The binder, an 80-residue miniprotein, covers a patch of strands, loops and short helical stretches on a bacterial DUF4920 domain-containing protein.

Target: MKKTMLAILFFVISISYIHAGNGNKYGKEITLKEKTKISSILADPQKYLGKTVLVEGTVVAVCEKRGCWMELASDEKFQKIKIKVKDGEIVFPLEEAGKTALVEGTVYEIKMTKEQAIEAAKHEAEEHGTKFDPASVKGPVTLYQIKGLGAVIK

Starting binder: QQNQGGGTPAQRRRRREEREYREQFFELMRKFRRAIRHVARKYGPNSKQVRSLKKSIRRYVKKNYPEVTDEAIDYQMDMQ

Predicted structure:
């Protein structure tokens, strides 16, 4: 049983991390028990539109100004999803960068015209101190994000 | 070996992927540096909060960018 020993060892490690977590709690109590992979949402976003999901990922960015959004890395490399919260209701501190977040929230889409996508990318580049070439936007863009209702970050 | 803007479709795709990889790494490190600076201003540059944040960042970067050395990670975290 070539993979059974690895699974058992990994399971034990996972249990230990669960017991060590006194994580910071944000928003409403998490009610969902089953996690949905971020990669599954991004691979077939239409399946999840309007649905409440429980996702897990590493915090790779937090809004510096008001803490009203954060980005979670997916279980697949080079994918990420933004968790947006209602302004003033939830504040994610920058200290949470690099930690693991468990987030319950509702999947939604943002459809942007080419012009809207140019403006959004320009704003993001200014926020991150990077250069942006408007010609890199080839047409309309649809983004998928999560409206965060509750989170635990540890 | 066509590094100057030509090549087969597969070669062009590989070059794009490599560039995207490097760009994503540097963008990520800029975001992490902003978080480190914020925490350092709030708690002090030698605080346990800064050390804990750097430890979490280092762990994530080593997992997702395994070819980057520990010294390079530390350099990127400590840049202004």
């Amino acid at each position: 049983m070539k993979k059974t020993m690895l699974a058992i060892l990994f399971f034990v490690i996972s249990i230990s991390y669960i017991h060590a977590g006194n994580g910071n709690k944000y928003g409403k109590e998490i009610t969902l028990k089953e996690k949905t992979k971020i990669s599954s949402i991004l691979a077939d976003p239409q399946k999840y539109l309007g649905k409440t999901v429980l996702v897990e990922g590493t915090v790779v960015a937090v809004c510096e100004k008001r803490g009203c959004w954060m980005e979670l890395a997916s279980d697949e490399k080079f994918q990420k999803i933004k968790i947006k919260v209602k302004d003033g209701e939830i504040v994610f501190p920058l200290e949470e960068a690099g930690k693991t977040a468990l987030v319950e929230g509702t999947v939604y889409e943002i459809k942007m015209t080419k012009e809207q996508a140019i403006e959004a990318a320009k704003h993001e580049a200014e926020e991150h101190g990077t250069k942006f070439d408007p010609a890199s936007v080839k047409g309309p863009v649809t983004l998928y994000q999560i409206k965060g209702l509750g989170a635990v970050i540890k | 070996q066509q590094n100057q803007g030509g090549g087969t479709p597969a070669q062009r795709r590989r070059r794009r992927e490599e560039r995207e990889y490097r760009e994503q790494f540097f963008e990520l490190m800029r975001k992490f540096r902003r978080a480190i600076r914020h925490v350092a201003r709030k708690y002090g540059p030698n605080s346990k909060q800064v050390r804990s944040l750097k430890k979490s960042i280092r762990r994530y970067v080593k997992k997702n960018y395994p070819e980057v050395t520990d010294e390079a990670i530390d350099y990127q975290m400590d840049m202004q």

Every structure and outcome here comes from a predictive model, and nothing has been measured at the bench. Each candidate carries changes to the binder and is compared with the parent, the best design so far.

## Positions 34 and 60

What happens when p.Arg34Thr and p.Tyr60Gln come together? Arg34 meets the target's Glu64 and His128, while Tyr60 covers its Thr58, Val60 and Ala73. By the model, the candidate is less likely to bind. It cannot be placed reliably, and either change could be responsible.

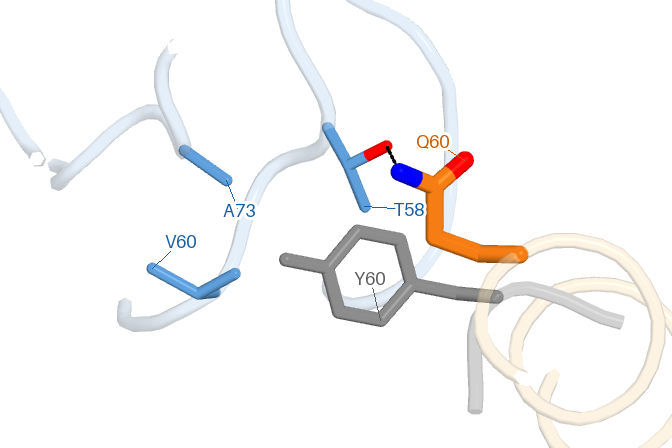
The p.Tyr60Gln change near target Thr58, Val60 and Ala73, with the old side chain gray, the new one orange and target residues blue. In every panel, a dashed line is a polar contact in that particular model; only those that persist from model to model count as bonds in the text.

## Positions 32 and 53

How do p.Phe32Met and p.Leu53Ser fare, given that both old residues touch target Ala97 and Phe32 also touches target Val60? The model finds binding less likely. The binder's placement is uncertain; lost nonpolar contact may matter, but the two effects cannot be separated.

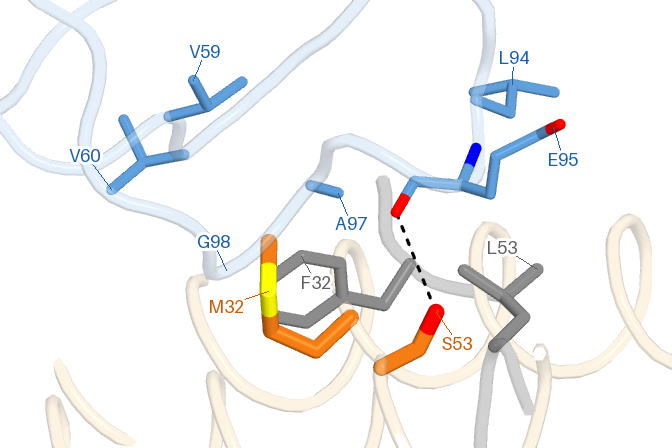
Changes p.Phe32Met and p.Leu53Ser near target Val60, Leu94 and Ala97.

## Phenylalanine at 24

Gln24, in the first helix, lies against target Phe78, so what does p.Gln24Phe do? It makes binding more likely, by the model, and this candidate becomes the parent. The ring reaches target Gln79 and Lys80 as well as Phe78, probably burying more of this loop. Binder Asn64 also gains a backbone hydrogen bond with target Lys77.

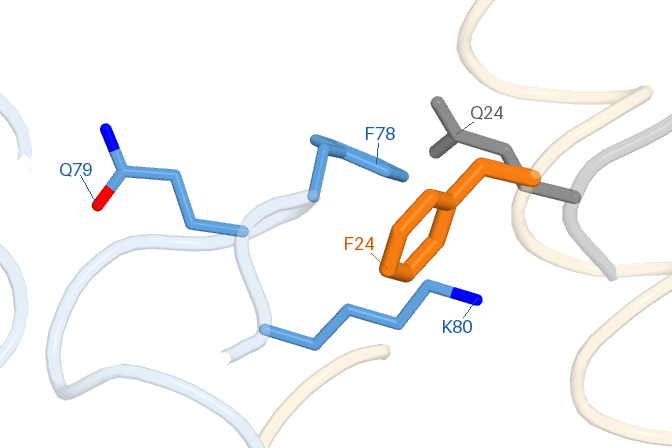
Change p.Gln24Phe beside target Phe78, Gln79 and Lys80.

## Histidine at 34

In this parent, Arg34 forms a salt bridge with target Glu64 and a hydrogen bond to the target's Glu127 backbone. What follows from p.Arg34His? Predicted binding is about as likely as before, and the parent stays. Histidine hydrogen-bonds to both partners and touches target His128, while binder Arg41 picks up a salt bridge with Glu64, perhaps compensating.

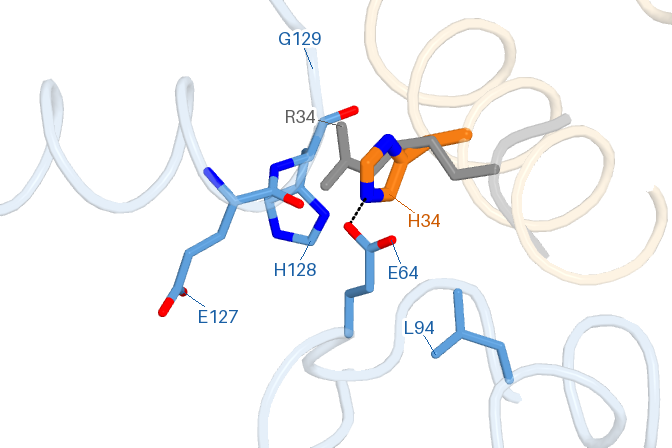
Change p.Arg34His near target Glu64, Glu127 and His128.

## Serine at 38

What does p.His38Ser do where histidine rests on target Leu94? The candidate is less likely to bind, by the model. Serine hydrogen-bonds to target Glu64 instead, and binder Val39 and Lys42 lose target Glu95. The larger residue may help seat this stretch of helix.

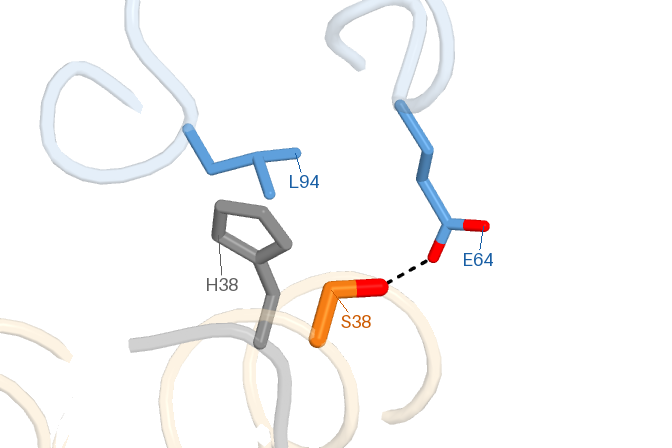
Change p.His38Ser near target Glu64 and Leu94.

## Leucine at 60

How does p.Tyr60Leu fare, replacing the second helix's ring over target Thr58, Val60 and Ala73? The model judges binding far less likely. No dependable placement emerges, suggesting that hydrophobicity alone cannot replace tyrosine's broad, flat shape.

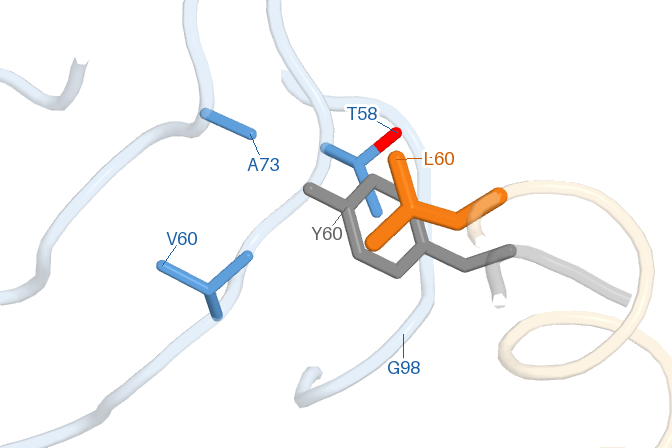
Change p.Tyr60Leu near target Thr58, Val60 and Ala73.

## Valine at 24

Phe24 spans target Phe78, Gln79 and Lys80. What comes of p.Phe24Val? The modelled likelihood of binding falls. Valine touches only Phe78, as glutamine did, so reach seems to be what the ring contributes.

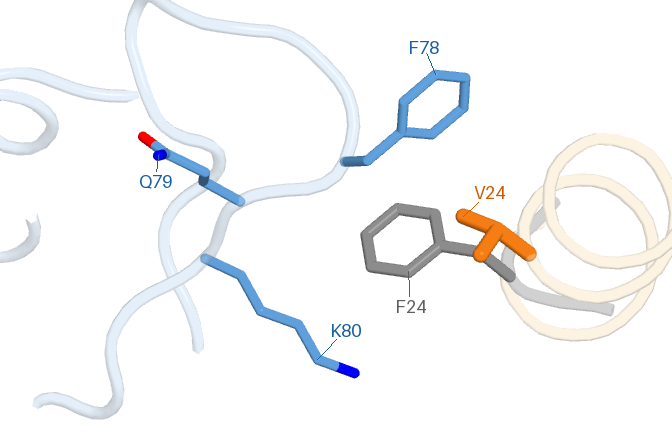
Change p.Phe24Val beside target Phe78, Gln79 and Lys80.

## Leucine at 65

What is the effect of p.Tyr65Leu, at a loop residue that just grazes target Phe78? By the model, binding becomes less likely. Leucine makes no lasting contact, binder Asn64 loses target Lys77, and binder Phe24 loses target Lys80. Tyrosine may support its neighbours' contacts.

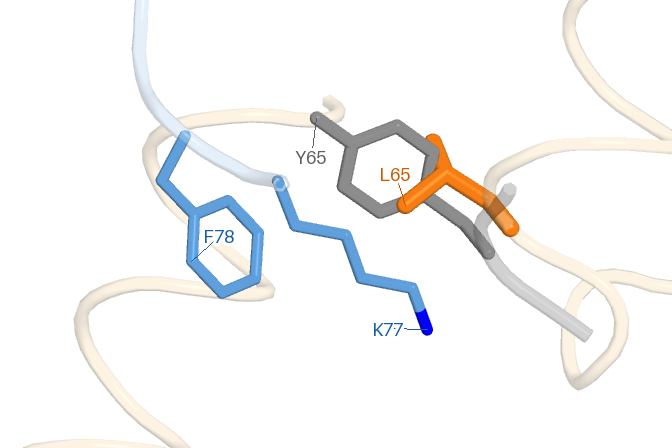
Change p.Tyr65Leu near target Lys77 and Phe78.

## Valine at 32

Phe32 sits against target Val60 and Ala97, so how does p.Phe32Val turn out? This candidate is far less likely to bind, the model says, and its position on the target is unresolved. A short, branched side chain probably leaves the middle of the interface underfilled.

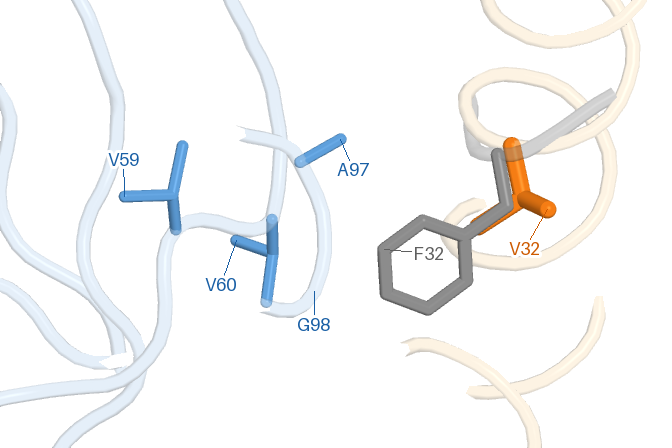
Change p.Phe32Val, laid onto the earlier design's pose, near target Val60 and Ala97.

## Glutamine at 53

What does p.Leu53Gln bring to the second helix, where leucine touches target Ala97? Binding is far more likely, by the model, making this the new parent. Glutamine hydrogen-bonds to the backbone of target Leu94 and Ala97, although binder Phe32 loses Ala97. The amide likely satisfies backbone groups that leucine could only cover.

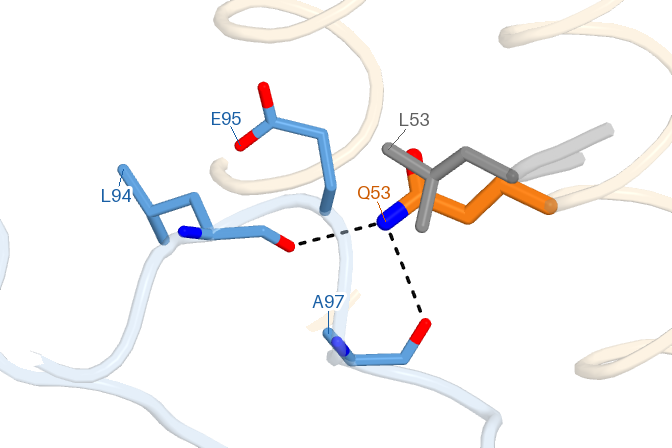
Change p.Leu53Gln near target Leu94, Glu95 and Ala97.

## Aspartate at 35

Ala35 only brushes target Leu94 and Ala97. What results from p.Ala35Asp? The model rates the candidate far less likely to bind and cannot settle on a placement. Burying a larger, charged group against nonpolar residues is a plausible cause.

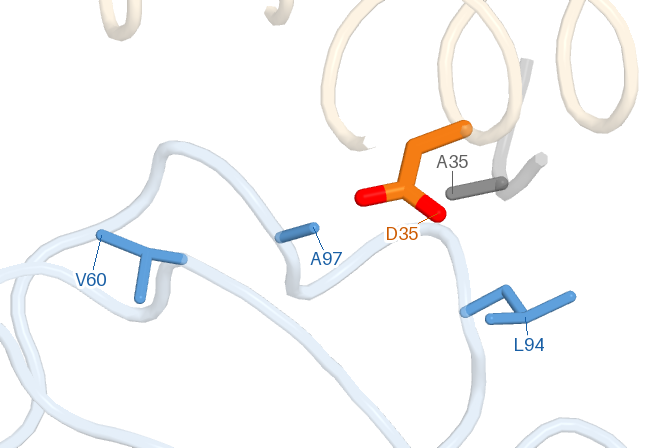
Change p.Ala35Asp near target Val60, Leu94 and Ala97.

## Threonine at 32

With Phe32 now resting on target Val60, what does p.Phe32Thr do? It leaves binding less likely, by the model. Threonine still touches Val60, and binder Lys31 gains a salt bridge with target Glu124, though binder Glu27 comes near that same negative charge. As with valine, lost bulk may be the cost.

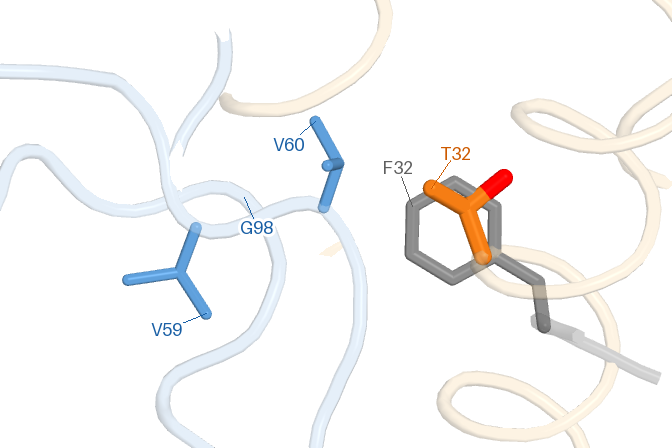
Change p.Phe32Thr near target Val59, Val60 and Gly98.

## Proline at 60

What happens with p.Tyr60Pro, where tyrosine covers target Thr58, Val60 and Ala73? Binding is predicted to be less likely. Proline keeps only Thr58, and binder Phe24 loses target Gln79 and Lys80. The missing ring probably matters, though the contacts do not explain why proline costs less than leucine did in an earlier parent.

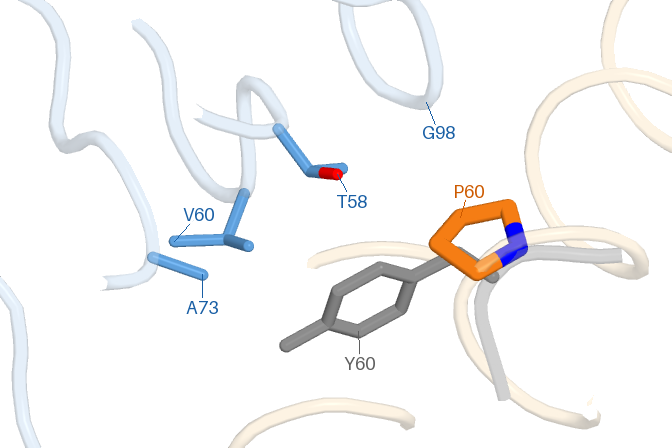
Change p.Tyr60Pro near target Thr58, Val60 and Ala73.

## Phenylalanine at 28

Leu28 touches target Val60. How does p.Leu28Phe compare? The model sees binding as neither much more nor much less likely, so the parent is kept. The ring retains Val60 and adds target Lys80, suggesting there is room for bulk here but little reward.

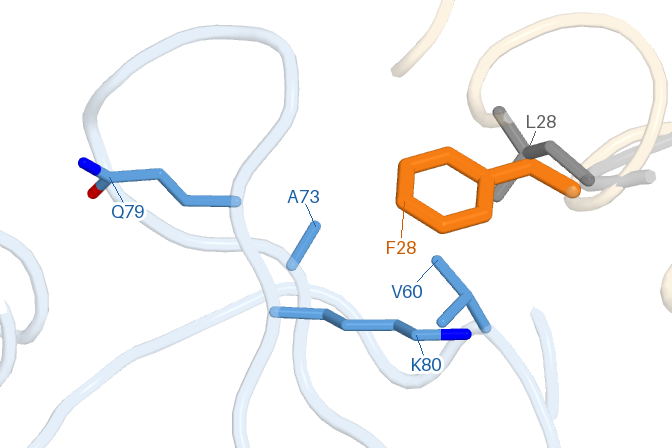
Change p.Leu28Phe near target Val60 and Lys80.

## Positions 53 and 66

What about p.Gln53Ser with p.Pro66Asp? Gln53 bonds to the backbone of target Leu94 and Ala97, while Pro66 has no regular partner. By the model, the pair makes binding far less likely. Serine merely skims target Glu95, and aspartate finds no lasting contact. The lost hydrogen bonds are the likelier cause, but an effect on the binder's loop cannot be excluded.

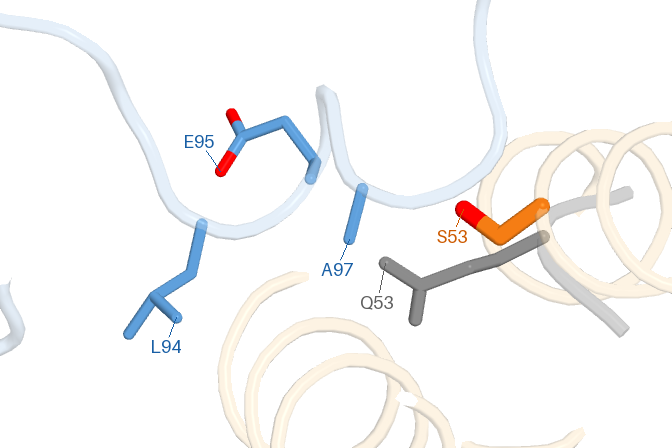
Change p.Gln53Ser near target Leu94, Glu95 and Ala97.

## Histidine at 42

Lys42 forms a salt bridge with target Glu95, so what follows p.Lys42His? The candidate comes out less likely to bind in the model. Histidine holds no persistent contact, presumably because it is shorter and mostly uncharged.

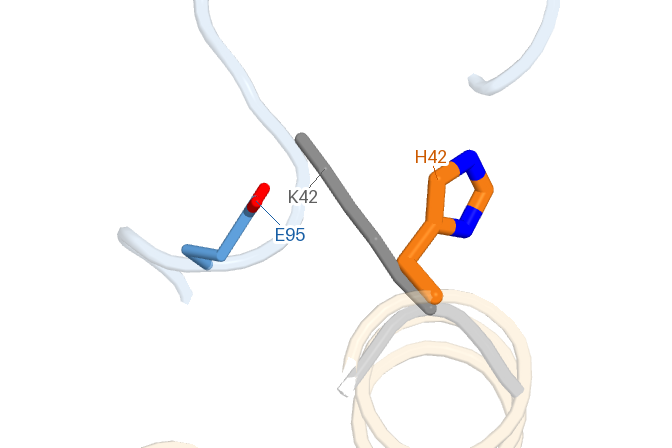
Change p.Lys42His beside target Glu95.

## Glutamine at 60

How does p.Tyr60Gln fare alone, replacing the ring on target Thr58, Val60 and Ala73? The model makes binding less likely. Glutamine hydrogen-bonds to target Thr58 and Thr100 but gives up Val60 and Ala73. Polar bonds apparently do not repay the lost coverage.

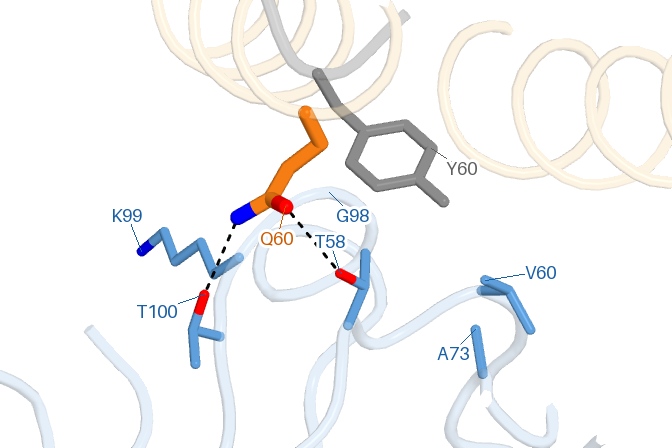
Change p.Tyr60Gln near target Thr58, Val60, Ala73 and Thr100.

## Positions 20 and 28

What do p.Glu20Leu and p.Leu28Ala do together, when Glu20 has no steady partner and Leu28 touches target Val60? This candidate is more likely to bind, by the model, and replaces the parent. Leu20 lies against target Phe78, while Ala28 only grazes Val60. Binder Tyr21, Phe32 and Ala35 gain contacts with target Lys77, Ala97 and Leu94, respectively. Added nonpolar contact or a closer fit could explain this, but neither change is tested alone.

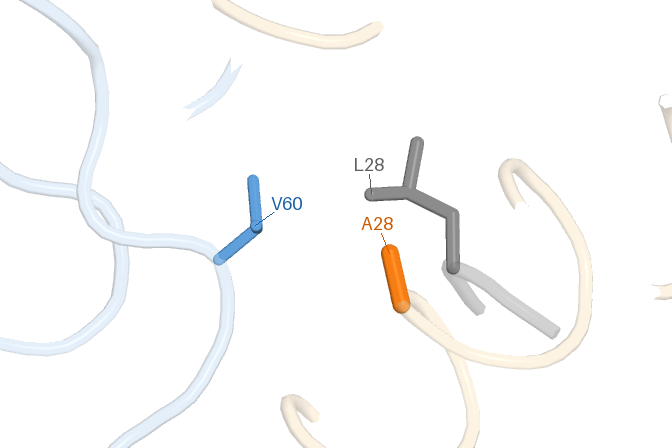
Change p.Leu28Ala beside target Val60.

## What this target wants

The last parent is the best design overall. It carries p.Glu20Leu, p.Gln24Phe, p.Leu28Ala and p.Leu53Gln, and the model finds it far more likely to bind than the start, with a confidently predicted interface.

Final binder: QQNQGGGTPAQRRRRREERLYREFFFEAMRKFRRAIRHVARKYGPNSKQVRSQKKSIRRYVKKNYPEVTDEAIDYQMDMQ

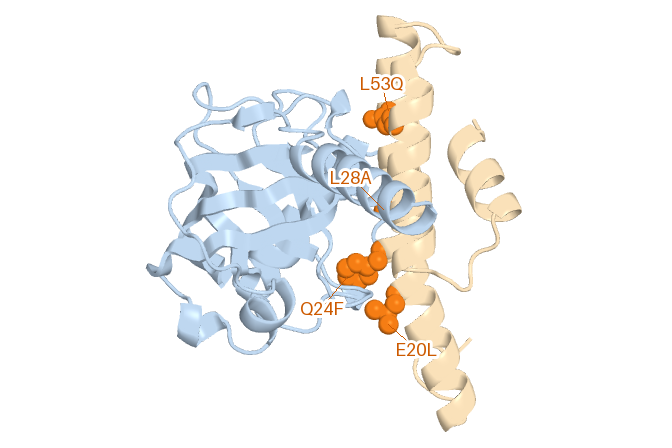
The final complex, with the target pale blue, the binder pale orange and side chains that differ from the start as orange spheres.

The predictions favor aromatic rings at binder positions 32 and 60, around target Val60, and at 24, along the target's Phe78 loop. Tyr65 is worth keeping beside that loop, and Leu20 with Ala28 is favored as a pair.

Around target Leu94, Glu95 and Ala97, they favor glutamine at binder position 53 for backbone hydrogen bonds, a small uncharged residue at 35, histidine at 38 and a long, positive side chain at 42. Position 34 accepts arginine or histidine facing target Glu64, and 28 tolerates varied sizes.

The predictions argue against shrinking the aromatic residues, placing aspartate at 35, or trading the reach of Gln53, His38 or Lys42 for shorter side chains.